# Refining a Small Binder Against GldH, One Edit at a Time

The target is the gliding motility protein GldH from Sphingobacterium. The binder is a 64-residue miniprotein. Everything said here about structures, contacts and effects on binding is a reasonable guess from a structure prediction model, not a laboratory result.

Target sequence: MKKSTFLIGCMTISLFVSCDSNTIMDENVNIYKNAWAHANKPTFDVHISDISKKYDVWLNVRHTSHYPYSNLFILVHQKGANTKLYTYKKELKLADSYGKWTGNTAGSLYTKRSLIHKDYSFPDTGLYHFTFEQNMRDNPLLEVTDIGLNITSK

Starting binder sequence: QEAKISSPNNPELIKKVKKAKKEGSIEKLIEILEKNLKIKFPFDGPEEYLEEMLKKYGFDDDDD

Predicted complex (target, then binder):
């Protein structure tokens, strides 16, 4: 009876899977008075130290139940130390075709997590800037409470 | 409170969209879609988004 010790080791390995060590960015900023002006452009700085990894990049929006539309256009401005400014538009679907909010609830607020890059490879190590501006025809856009960036390695 | 939104497949909405397309009014077409779908068109590139919407929901279909 010489082979009874490996089962205990496997159980201890599974316990460390509960740690969120793969999240390198998880920040949110409040939108003053729930009124997001075009000139208010939240910027998030993240350091990428390992370009061999793939990353999921999430844009998070928190809004009230009084948000007036089913959608939200956001311009994403993305710049690294050695890259050109890259700008692209994202349409977030905050409500479904039945008018039900799709975000997760926390009290009276709804948080929509939107995957803006899946399995993303950063071209260089260094500091990256992500800037978000609302691209709706309202100025200010009402009932948005928070904007956030989450980046998780795979 | 959930927002009340017309379905994109609503026959009344389809009629309104086809009529506005025939009249050639971009602004009226945007207004109809915004009102009935509870959406807002983007500040940048509203006409490009309109073309995407018309394709996505089959409003480009000319089956009279």
């Amino acid at each position: 009876m010489k082979k009874s010790t490996f089962l205990i080791g496997c159980m201890t390995i599974s316990l460390f899977v509960s740690c969120d060590s793969n999240t390198i960015m998880d920040e949110n900023v409040n939108i003053y008075k729930n009124a997001w002006a075009h000139a208010n452009k939240p910027t998030f700085d993240v350091h990428i130290s390992d370009i061999s990894k793939k990353y999921d990049v999430w844009l998070n929006v928190r809004h009230t139940s009084h948000y007036p539309y089913s959608n939200l256009f956001i311009l994403v401005h993305q710049k690294g130390a050695n890259t050109k400014l890259y700008t692209y538009k994202k349409e977030l679907k905050l409500a479904d075709s039945y008018g039900k909010w799709t975000g997760n609830t926390a009290g009276s607020l709804y948080t929509k997590r939107s995957l803006i890059h899946k399995d993303y490879s950063f071209p260089d190590t260094g500091l990256y800037h992500f800037t978000f501006e609302q691209n709706m025809r309202d100025n200010p856009l009402l009932e948005v409470t928070d904007i956030g960036l989450n980046i998780t390695s795979k | 409170q959930e927002a009340k939104i017309s379905s994109p497949n609503n026959p009344e909405l389809i009629k309104k969209v086809k009529k506005a397309k025939k009249e050639g009014s971009i602004e009226k077409l945007i207004e109809i879609l915004e009102k009935n779908l509870k959406i807002k068109f983007p500040f940048d590139g509203p006409e490009e988004y309109l073309e995407e919407m018309l394709k996505k929901y089959g409003f480009d279909d000319d089956d009279d």

The starting binder lies across target strands carrying N71, F73, E91 and K93, and the loops around them. Much of the contact comes from a binder loop, residues 38 to 44. There, K38 pairs backbone to backbone with target S70, while K40 forms a salt bridge with target D138 and packs against Y69 and M136. F43 sits against target H38, N135 and R137, and D44 bonds to K89 and N135.

Around this loop, binder E34 forms a salt bridge with target R137, and Y49 rests on F73 and E91. Near the binder's start, E2, A3 and I5 meet target G99 and K100. One pairing looks awkward: binder K56 sits close to target K93, and both are positively charged.

Each step below tries one or two edits on the reference, the best design so far.

## Step 1: K to Q at position 40, G to E at position 45

Together, K to Q at position 40 and G to E at position 45 score above the reference, and this version becomes the new reference. K40 had a salt bridge with target D138. Q40 gives that up but hydrogen-bonds to D138, Y69 and the backbone of R137, while still packing on Y69 and M136. A likely reason is that a neutral, polar side chain suits a spot with R137 and D138, of opposite charge, side by side. E45, like G45, only comes near target K89. The two edits were not separated, so the credit stays shared.

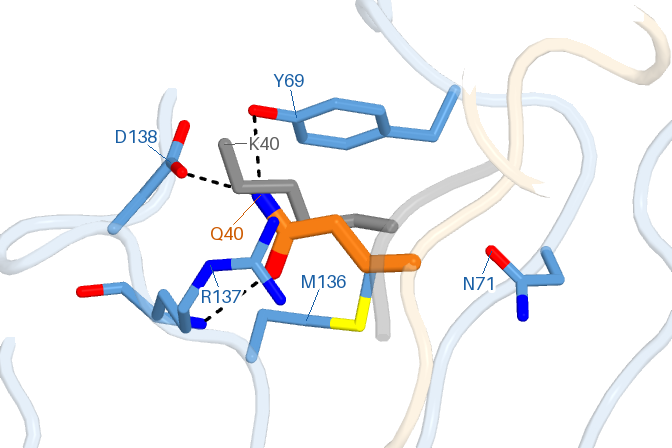
K to Q at position 40, with the old side chain in gray, the new one in orange and target residues Y69, N71, M136, R137 and D138 in blue. Each close-up shows one of several predicted models, with close polar atoms joined by dashes; the text counts only contacts that most of the models share.

## Step 2: E to D at position 2

E to D at position 2 is predicted to be neutral, so the reference stays. This residue lies in the loop at the binder's start. E2 rests on target G99, and D2 rests on neighboring K100 instead. Both side chains are acidic and differ by little in length, which may be why the swap hardly matters.

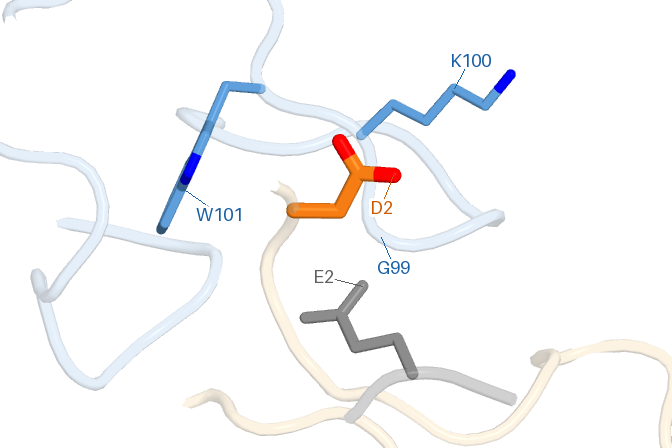
E to D at position 2, near target residues G99, K100 and W101.

## Step 3: F to L at position 43

With F to L at position 43, predicted binding is stronger, and the edited design becomes the reference. F43 packs on target H38, N135, M136 and R137. The smaller L43 keeps all of these except M136, along with its backbone pairing to N135. Its own contacts therefore don't explain the gain. Changes nearby may contribute: Q40 adds a bond to the backbone of target D138, the backbone of F41 bonds to R137, and Y49 bonds to E91. This edit was made alone, so the improvement belongs to it, even if the cause is unclear.

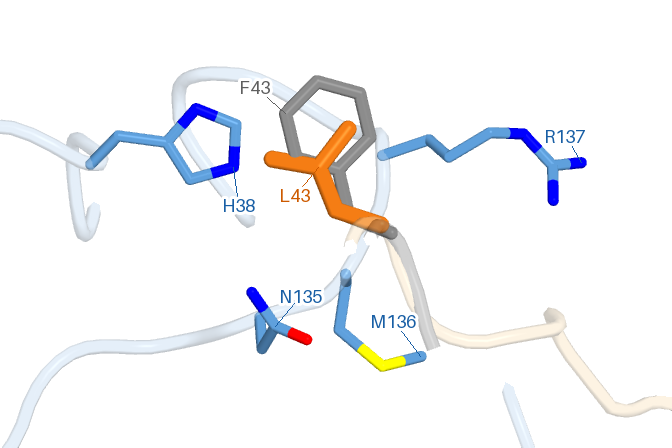
F to L at position 43, beside target residues H38, N135, M136 and R137.

## Step 4: D to Q at position 44

D to Q at position 44 scores level with the reference, which is kept. D44 packs on target N135, and its backbone bonds to K89 and N135. Q44 does all of this too. The backbone seems to do much of the work here, which would make the loss of a negative charge easy to absorb.

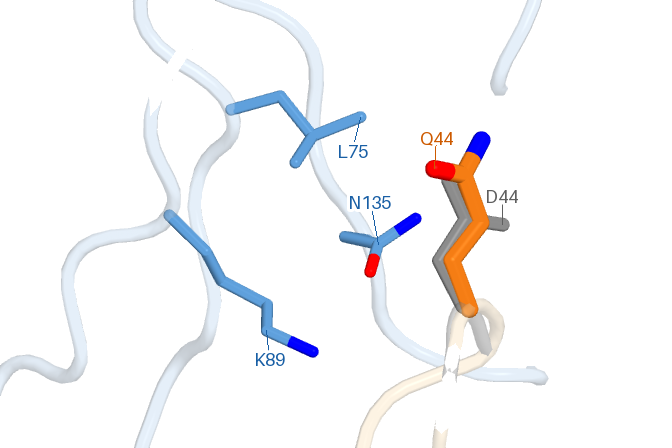
D to Q at position 44, near target residues L75, K89 and N135.

## Step 5: Q to K at position 40, L to K at position 43

The pair Q to K at position 40 and L to K at position 43 scores far below the reference and is dropped. K40 loses the side-chain hydrogen bonds that Q40 made to target Y69, D138 and the backbone of R137, and now sits near R137 with a matching charge. K43 still packs on H38, N135 and R137. Two added positive charges close to R137 probably repel it, though the share of each edit is unknown.

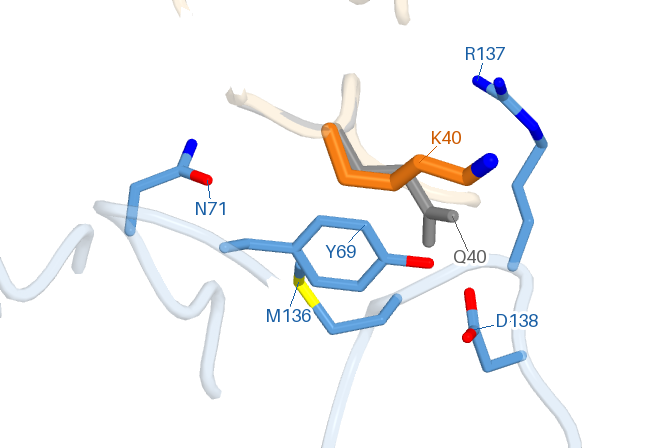
Q to K at position 40, near target residues Y69, N71, M136, R137 and D138.

## Step 6: D to S at position 44

D to S at position 44 makes no real difference to the score, and the reference stands. S44 trades packing on target N135 for a hydrogen bond to it, while the backbone bonds to K89 and N135 remain. As with Q at this position, the preserved backbone contacts offer a plausible reason for the tolerance.

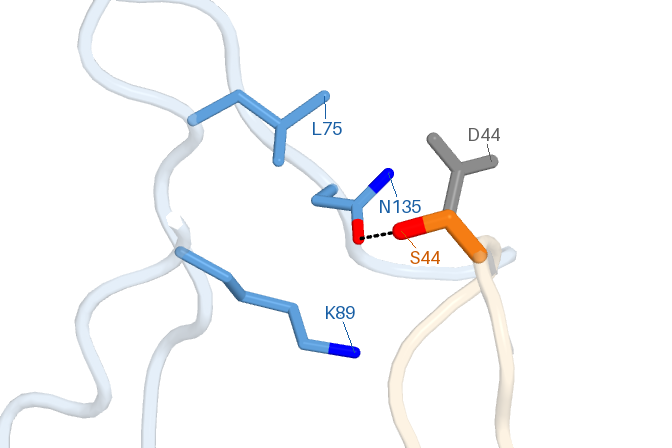
D to S at position 44, near target residues L75, K89 and N135.

## Step 7: I to Q at position 5, D to Q at position 44

I to Q at position 5, combined with D to Q at position 44, is predicted to be neutral, leaving the reference in place. In the reference, I5 has no lasting contact with the target, and Q5 only grazes target S97. Q44 again keeps the backbone bonds to K89 and N135. With so little changed at the interface, a flat result is unsurprising.

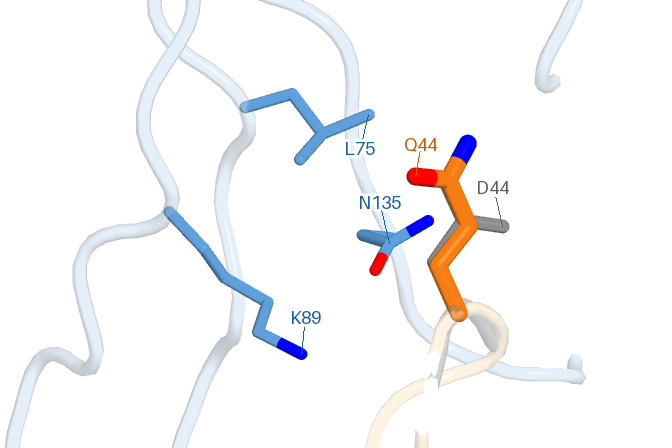
D to Q at position 44, made together with I to Q at position 5, near target residues L75, K89 and N135.

## Step 8: E to D at position 34, I to L at position 39

Made together, E to D at position 34 and I to L at position 39 are predicted to be strongly deleterious, so neither is kept. D34 still forms the salt bridge to target R137. I39 packs on target N71, whereas L39 makes only slight contact there. Backbone bonds from L37 to S70 and from F41 to R137 also disappear. Both edits are modest in chemistry, and the contacts alone don't fully account for so large a drop.

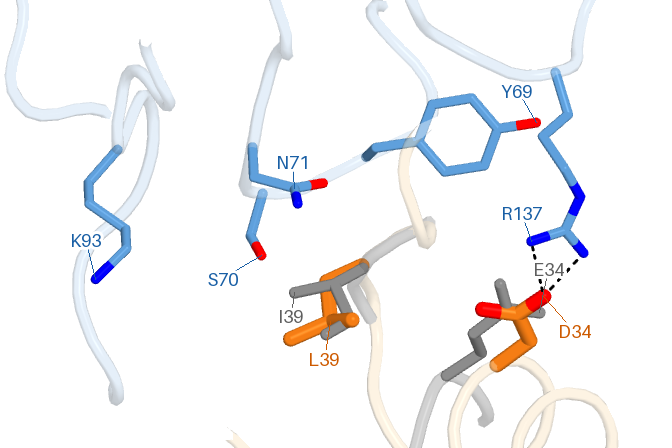
E to D at position 34 and I to L at position 39, near target residues Y69, S70, N71, K93 and R137.

## Step 9: S to L at position 6, Q to Y at position 40

S to L at position 6 with Q to Y at position 40 scores far below the reference, which remains. Position 6 has no steady target contact before or after. Y40 still packs on Y69, M136 and R137 and bonds to D138, but it loses Q40's hydrogen bonds to Y69 and to the backbones of R137 and D138. Bulk and an aromatic ring may not replace that polar network, although L6 could also play a part.

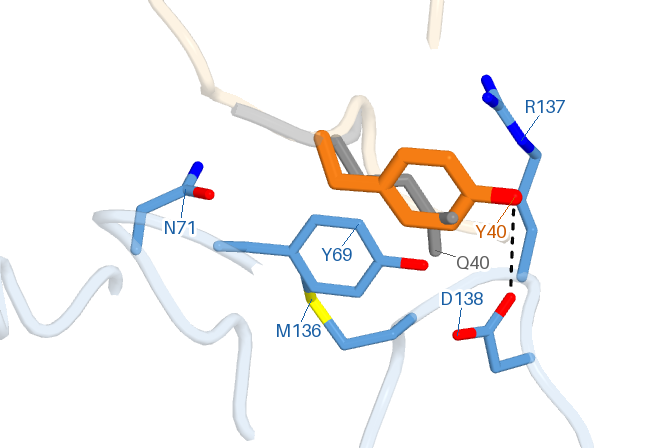
Q to Y at position 40, near target residues Y69, N71, M136, R137 and D138.

## Step 10: K to F at position 38, Q to K at position 40

For K to F at position 38 and Q to K at position 40, predicted binding is weaker, and the reference is unchanged. F38 gains packing on target P68 and Y69 and keeps its backbone pairing with S70. K40 regains a salt bridge with D138 but gives up Q40's hydrogen bonds to Y69 and the backbones of R137 and D138. The added aromatic contact evidently doesn't make up the difference, and the loss can't be assigned to one edit.

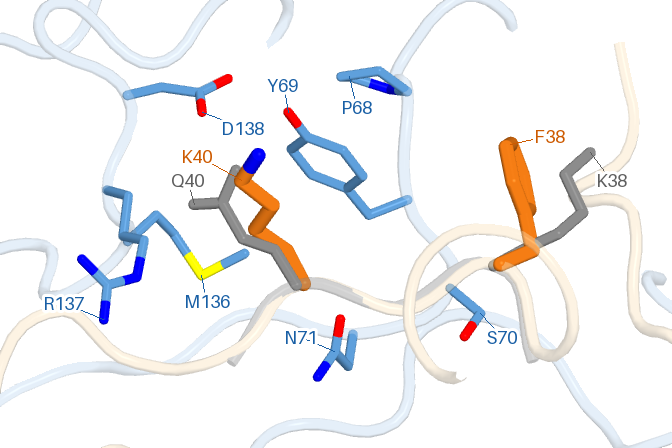
K to F at position 38 and Q to K at position 40, near target residues P68, Y69, S70, N71, M136, R137 and D138.

## Step 11: A to Y at position 3, S to D at position 6

A to Y at position 3 and S to D at position 6 together score about the same as the reference, which carries on. Despite its size, Y3 finds no steady place on the target, and neither does A3 in the reference. D6 does gain packing on target S97. That small contact seems to add little.

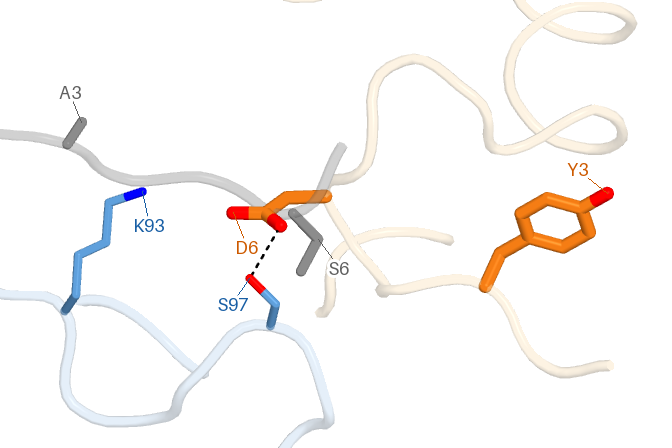
A to Y at position 3 and S to D at position 6, near target residues K93 and S97.

## Step 12: A to L at position 3, F to P at position 41

A to L at position 3 plus F to P at position 41 is predicted to be beneficial, and the result becomes the reference. L3 packs on target P68, Y69, S70, G99 and W101, and pairs backbone to backbone with G99. A greasy side chain suits the nonpolar and aromatic surfaces there, a probable source of the gain.

P41 loses F41's backbone bond to R137, while P42 gains one. Elsewhere, I30 now packs on R137, but E34 no longer has its salt bridge with that residue. The edits came as a pair, so P41's share is unknown.

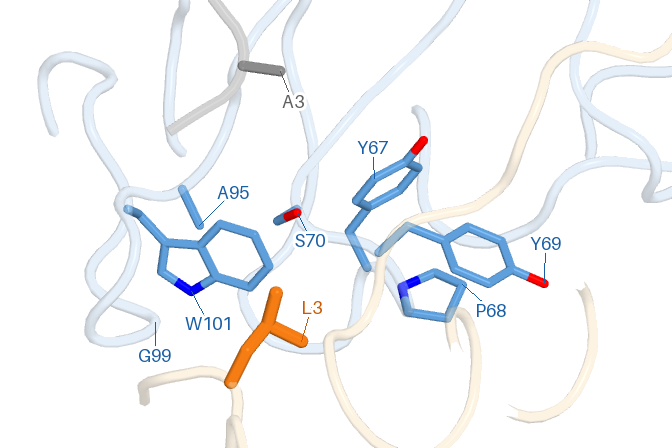
A to L at position 3, near target residues Y67, P68, Y69, S70, A95, G99 and W101.

## Step 13: E to N at position 2, L to F at position 37

E to N at position 2 and L to F at position 37 are jointly predicted to be neutral, so the reference holds. Both E2 and N2 pack on target G99 and K100. At position 37, near the end of the second helix, L and F alike sit only at the fringe of S70. Removing a charge at one site and adding a ring at the other leaves these contacts essentially as they were.

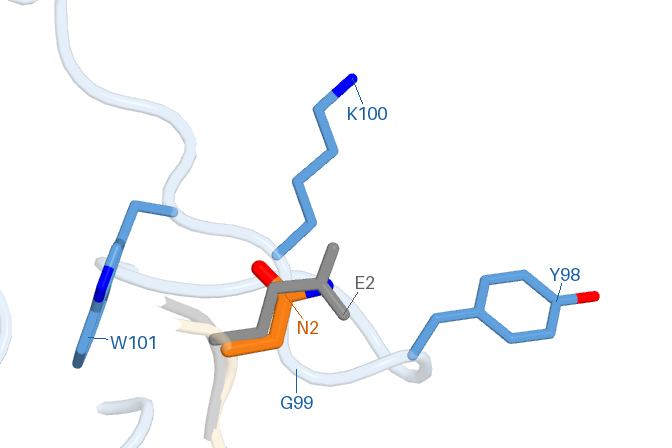
E to N at position 2, near target residues Y98, G99, K100 and W101.

## Step 14: K to E at position 38

K to E at position 38 scores below the reference and is set aside. The backbone of E38 still bonds to target S70, but the side chain no longer packs on Y69. Glutamate is shorter than lysine, which may limit its reach across the tyrosine. Bonds from D44 to N135 and from Y49 to N71 are lost as well.

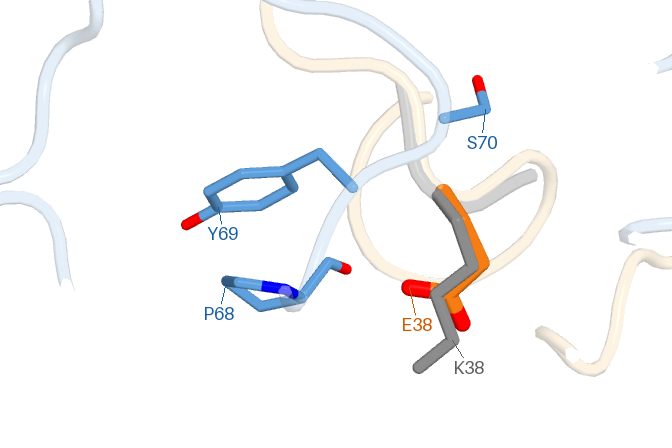
K to E at position 38, near target residues P68, Y69 and S70.

## Step 15: E to I at position 34, I to S at position 39

With E to I at position 34 and I to S at position 39, predicted binding is far weaker, and the reference is retained. In the reference, E34 packs on target Y69, and I39 touches S70 and N71 lightly. The model can't place the edited binder reliably, so its contacts can't be compared. The pair puts a greasy residue where a charged one was and a small polar one where a greasy one was, which may upset the binder itself.

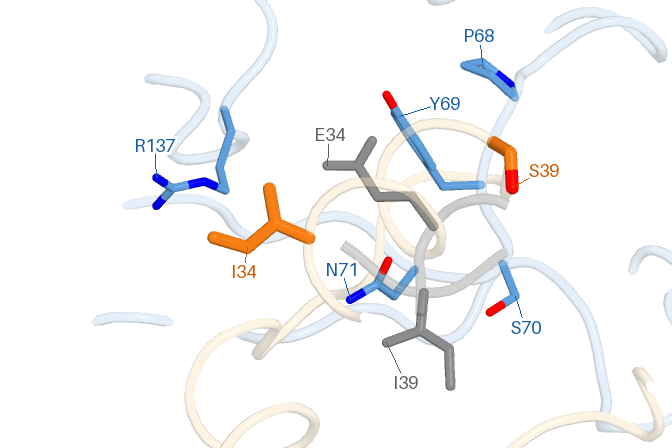
E to I at position 34 and I to S at position 39, near target residues P68, Y69, S70, N71 and R137.

## Step 16: E to N at position 2

E to N at position 2, now alone, is predicted to be neutral, and the reference stays put. N2 keeps its packing on target G99 but not on K100, and D44 loses its side-chain bond to N135. The charge on E2 apparently contributes little.

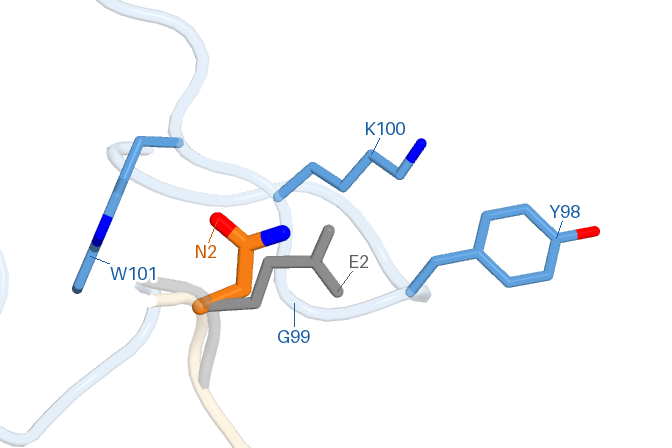
E to N at position 2, near target residues Y98, G99, K100 and W101.

## Step 17: Q to K at position 40, D to E at position 44

Q to K at position 40 and D to E at position 44 together score below the reference, so it is kept. K40 bonds to Y69 and forms a salt bridge with D138, but loses the bond to the backbone of R137. E44 keeps its backbone bond to K89 and loses every contact with N135. The lost polar contacts are a reasonable explanation, without showing which edit costs more.

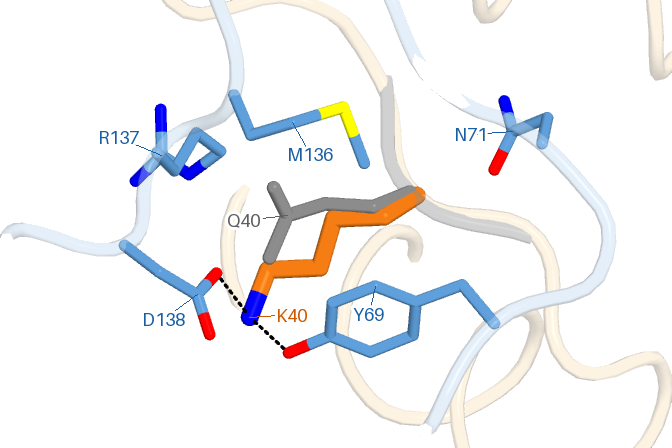
Q to K at position 40, near target residues Y69, N71, M136, R137 and D138.

## Step 18: L to F at position 37

L to F at position 37, this time by itself, scores on a par with the reference, which is left as it was. Either side chain comes only marginally near target S70. Extra size has little to act on here.

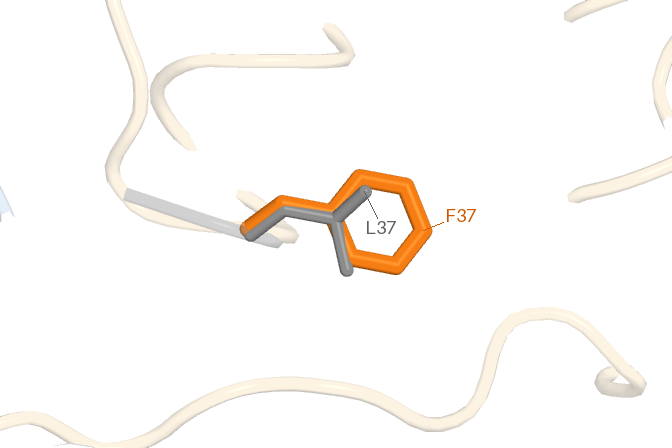
L to F at position 37, with no target residue close enough to be drawn.

## Step 19: K to R at position 21

K to R at position 21 is predicted to be neutral, and the reference is again unchanged. This residue is in the first helix, with no steady target contact in either form. The positive charge is also preserved, so little change would be expected.

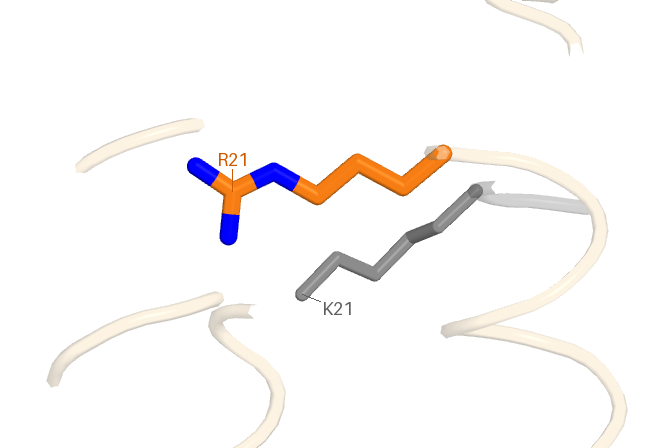
K to R at position 21, with no target residue close enough to be drawn.

## The best design

The best design is the one from step 12. It carries L3, Q40, P41, L43 and E45, and is predicted to bind far more strongly than the starting binder.

Final binder sequence: QELKISSPNNPELIKKVKKAKKEGSIEKLIEILEKNLKIQPPLDEPEEYLEEMLKKYGFDDDDD

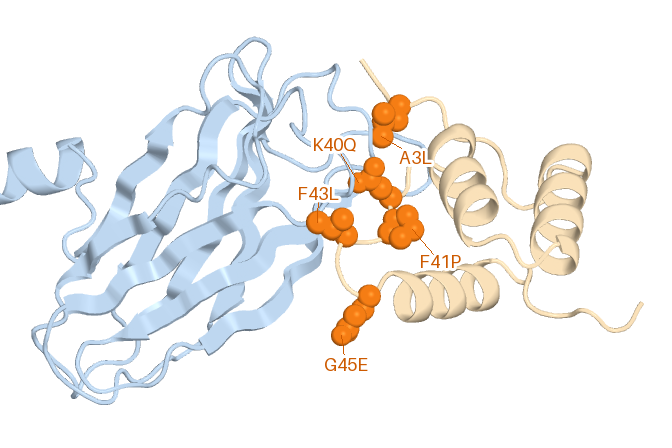
The whole final complex, with the target in pale blue, the binder in pale orange and the side chains that differ from the start as orange spheres.

## What this target wants from a binder

The predictions favor a binder loop that follows the target from S70 to N135, held largely by its backbone. At position 40, they favor glutamine, a neutral side chain able to hydrogen-bond around Y69, R137 and D138. Every return to lysine there scores lower, as does tyrosine, though always alongside another edit.

At position 43, leucine is favored over phenylalanine, and that comparison is clean. Lysine at 43 was tried only with lysine at 40, so its own cost is unknown. At position 38, lysine is preferred to glutamate, probably for its packing on Y69. Phenylalanine there remains unresolved.

Position 3 offers a greasy patch formed by P68, Y69 and W101. Leucine appears to fill it, but it arrived together with proline at 41. Size alone isn't enough, since tyrosine at 3 found no hold in an earlier reference.

Position 44 tolerates aspartate, glutamine or serine while its backbone bonds to K89 and N135 persist. Glutamate, tested only with lysine at 40, lost the bond to N135. Positions 34 and 39 call for caution: both paired changes there did great predicted harm, but neither residue was tested alone.

Positions 2, 21 and 37 accept the changes tried, so they offer little leverage with similar swaps. P42 and Y49 make contacts worth preserving, with F73 among their partners, though neither was varied. K56 still sits near K93 with the same charge, an untested spot. Overall, the predictions favor matching greasy side chains to the patch near W101, keeping polar but uncharged chemistry beside R137 and D138, and avoiding extra positive charge there.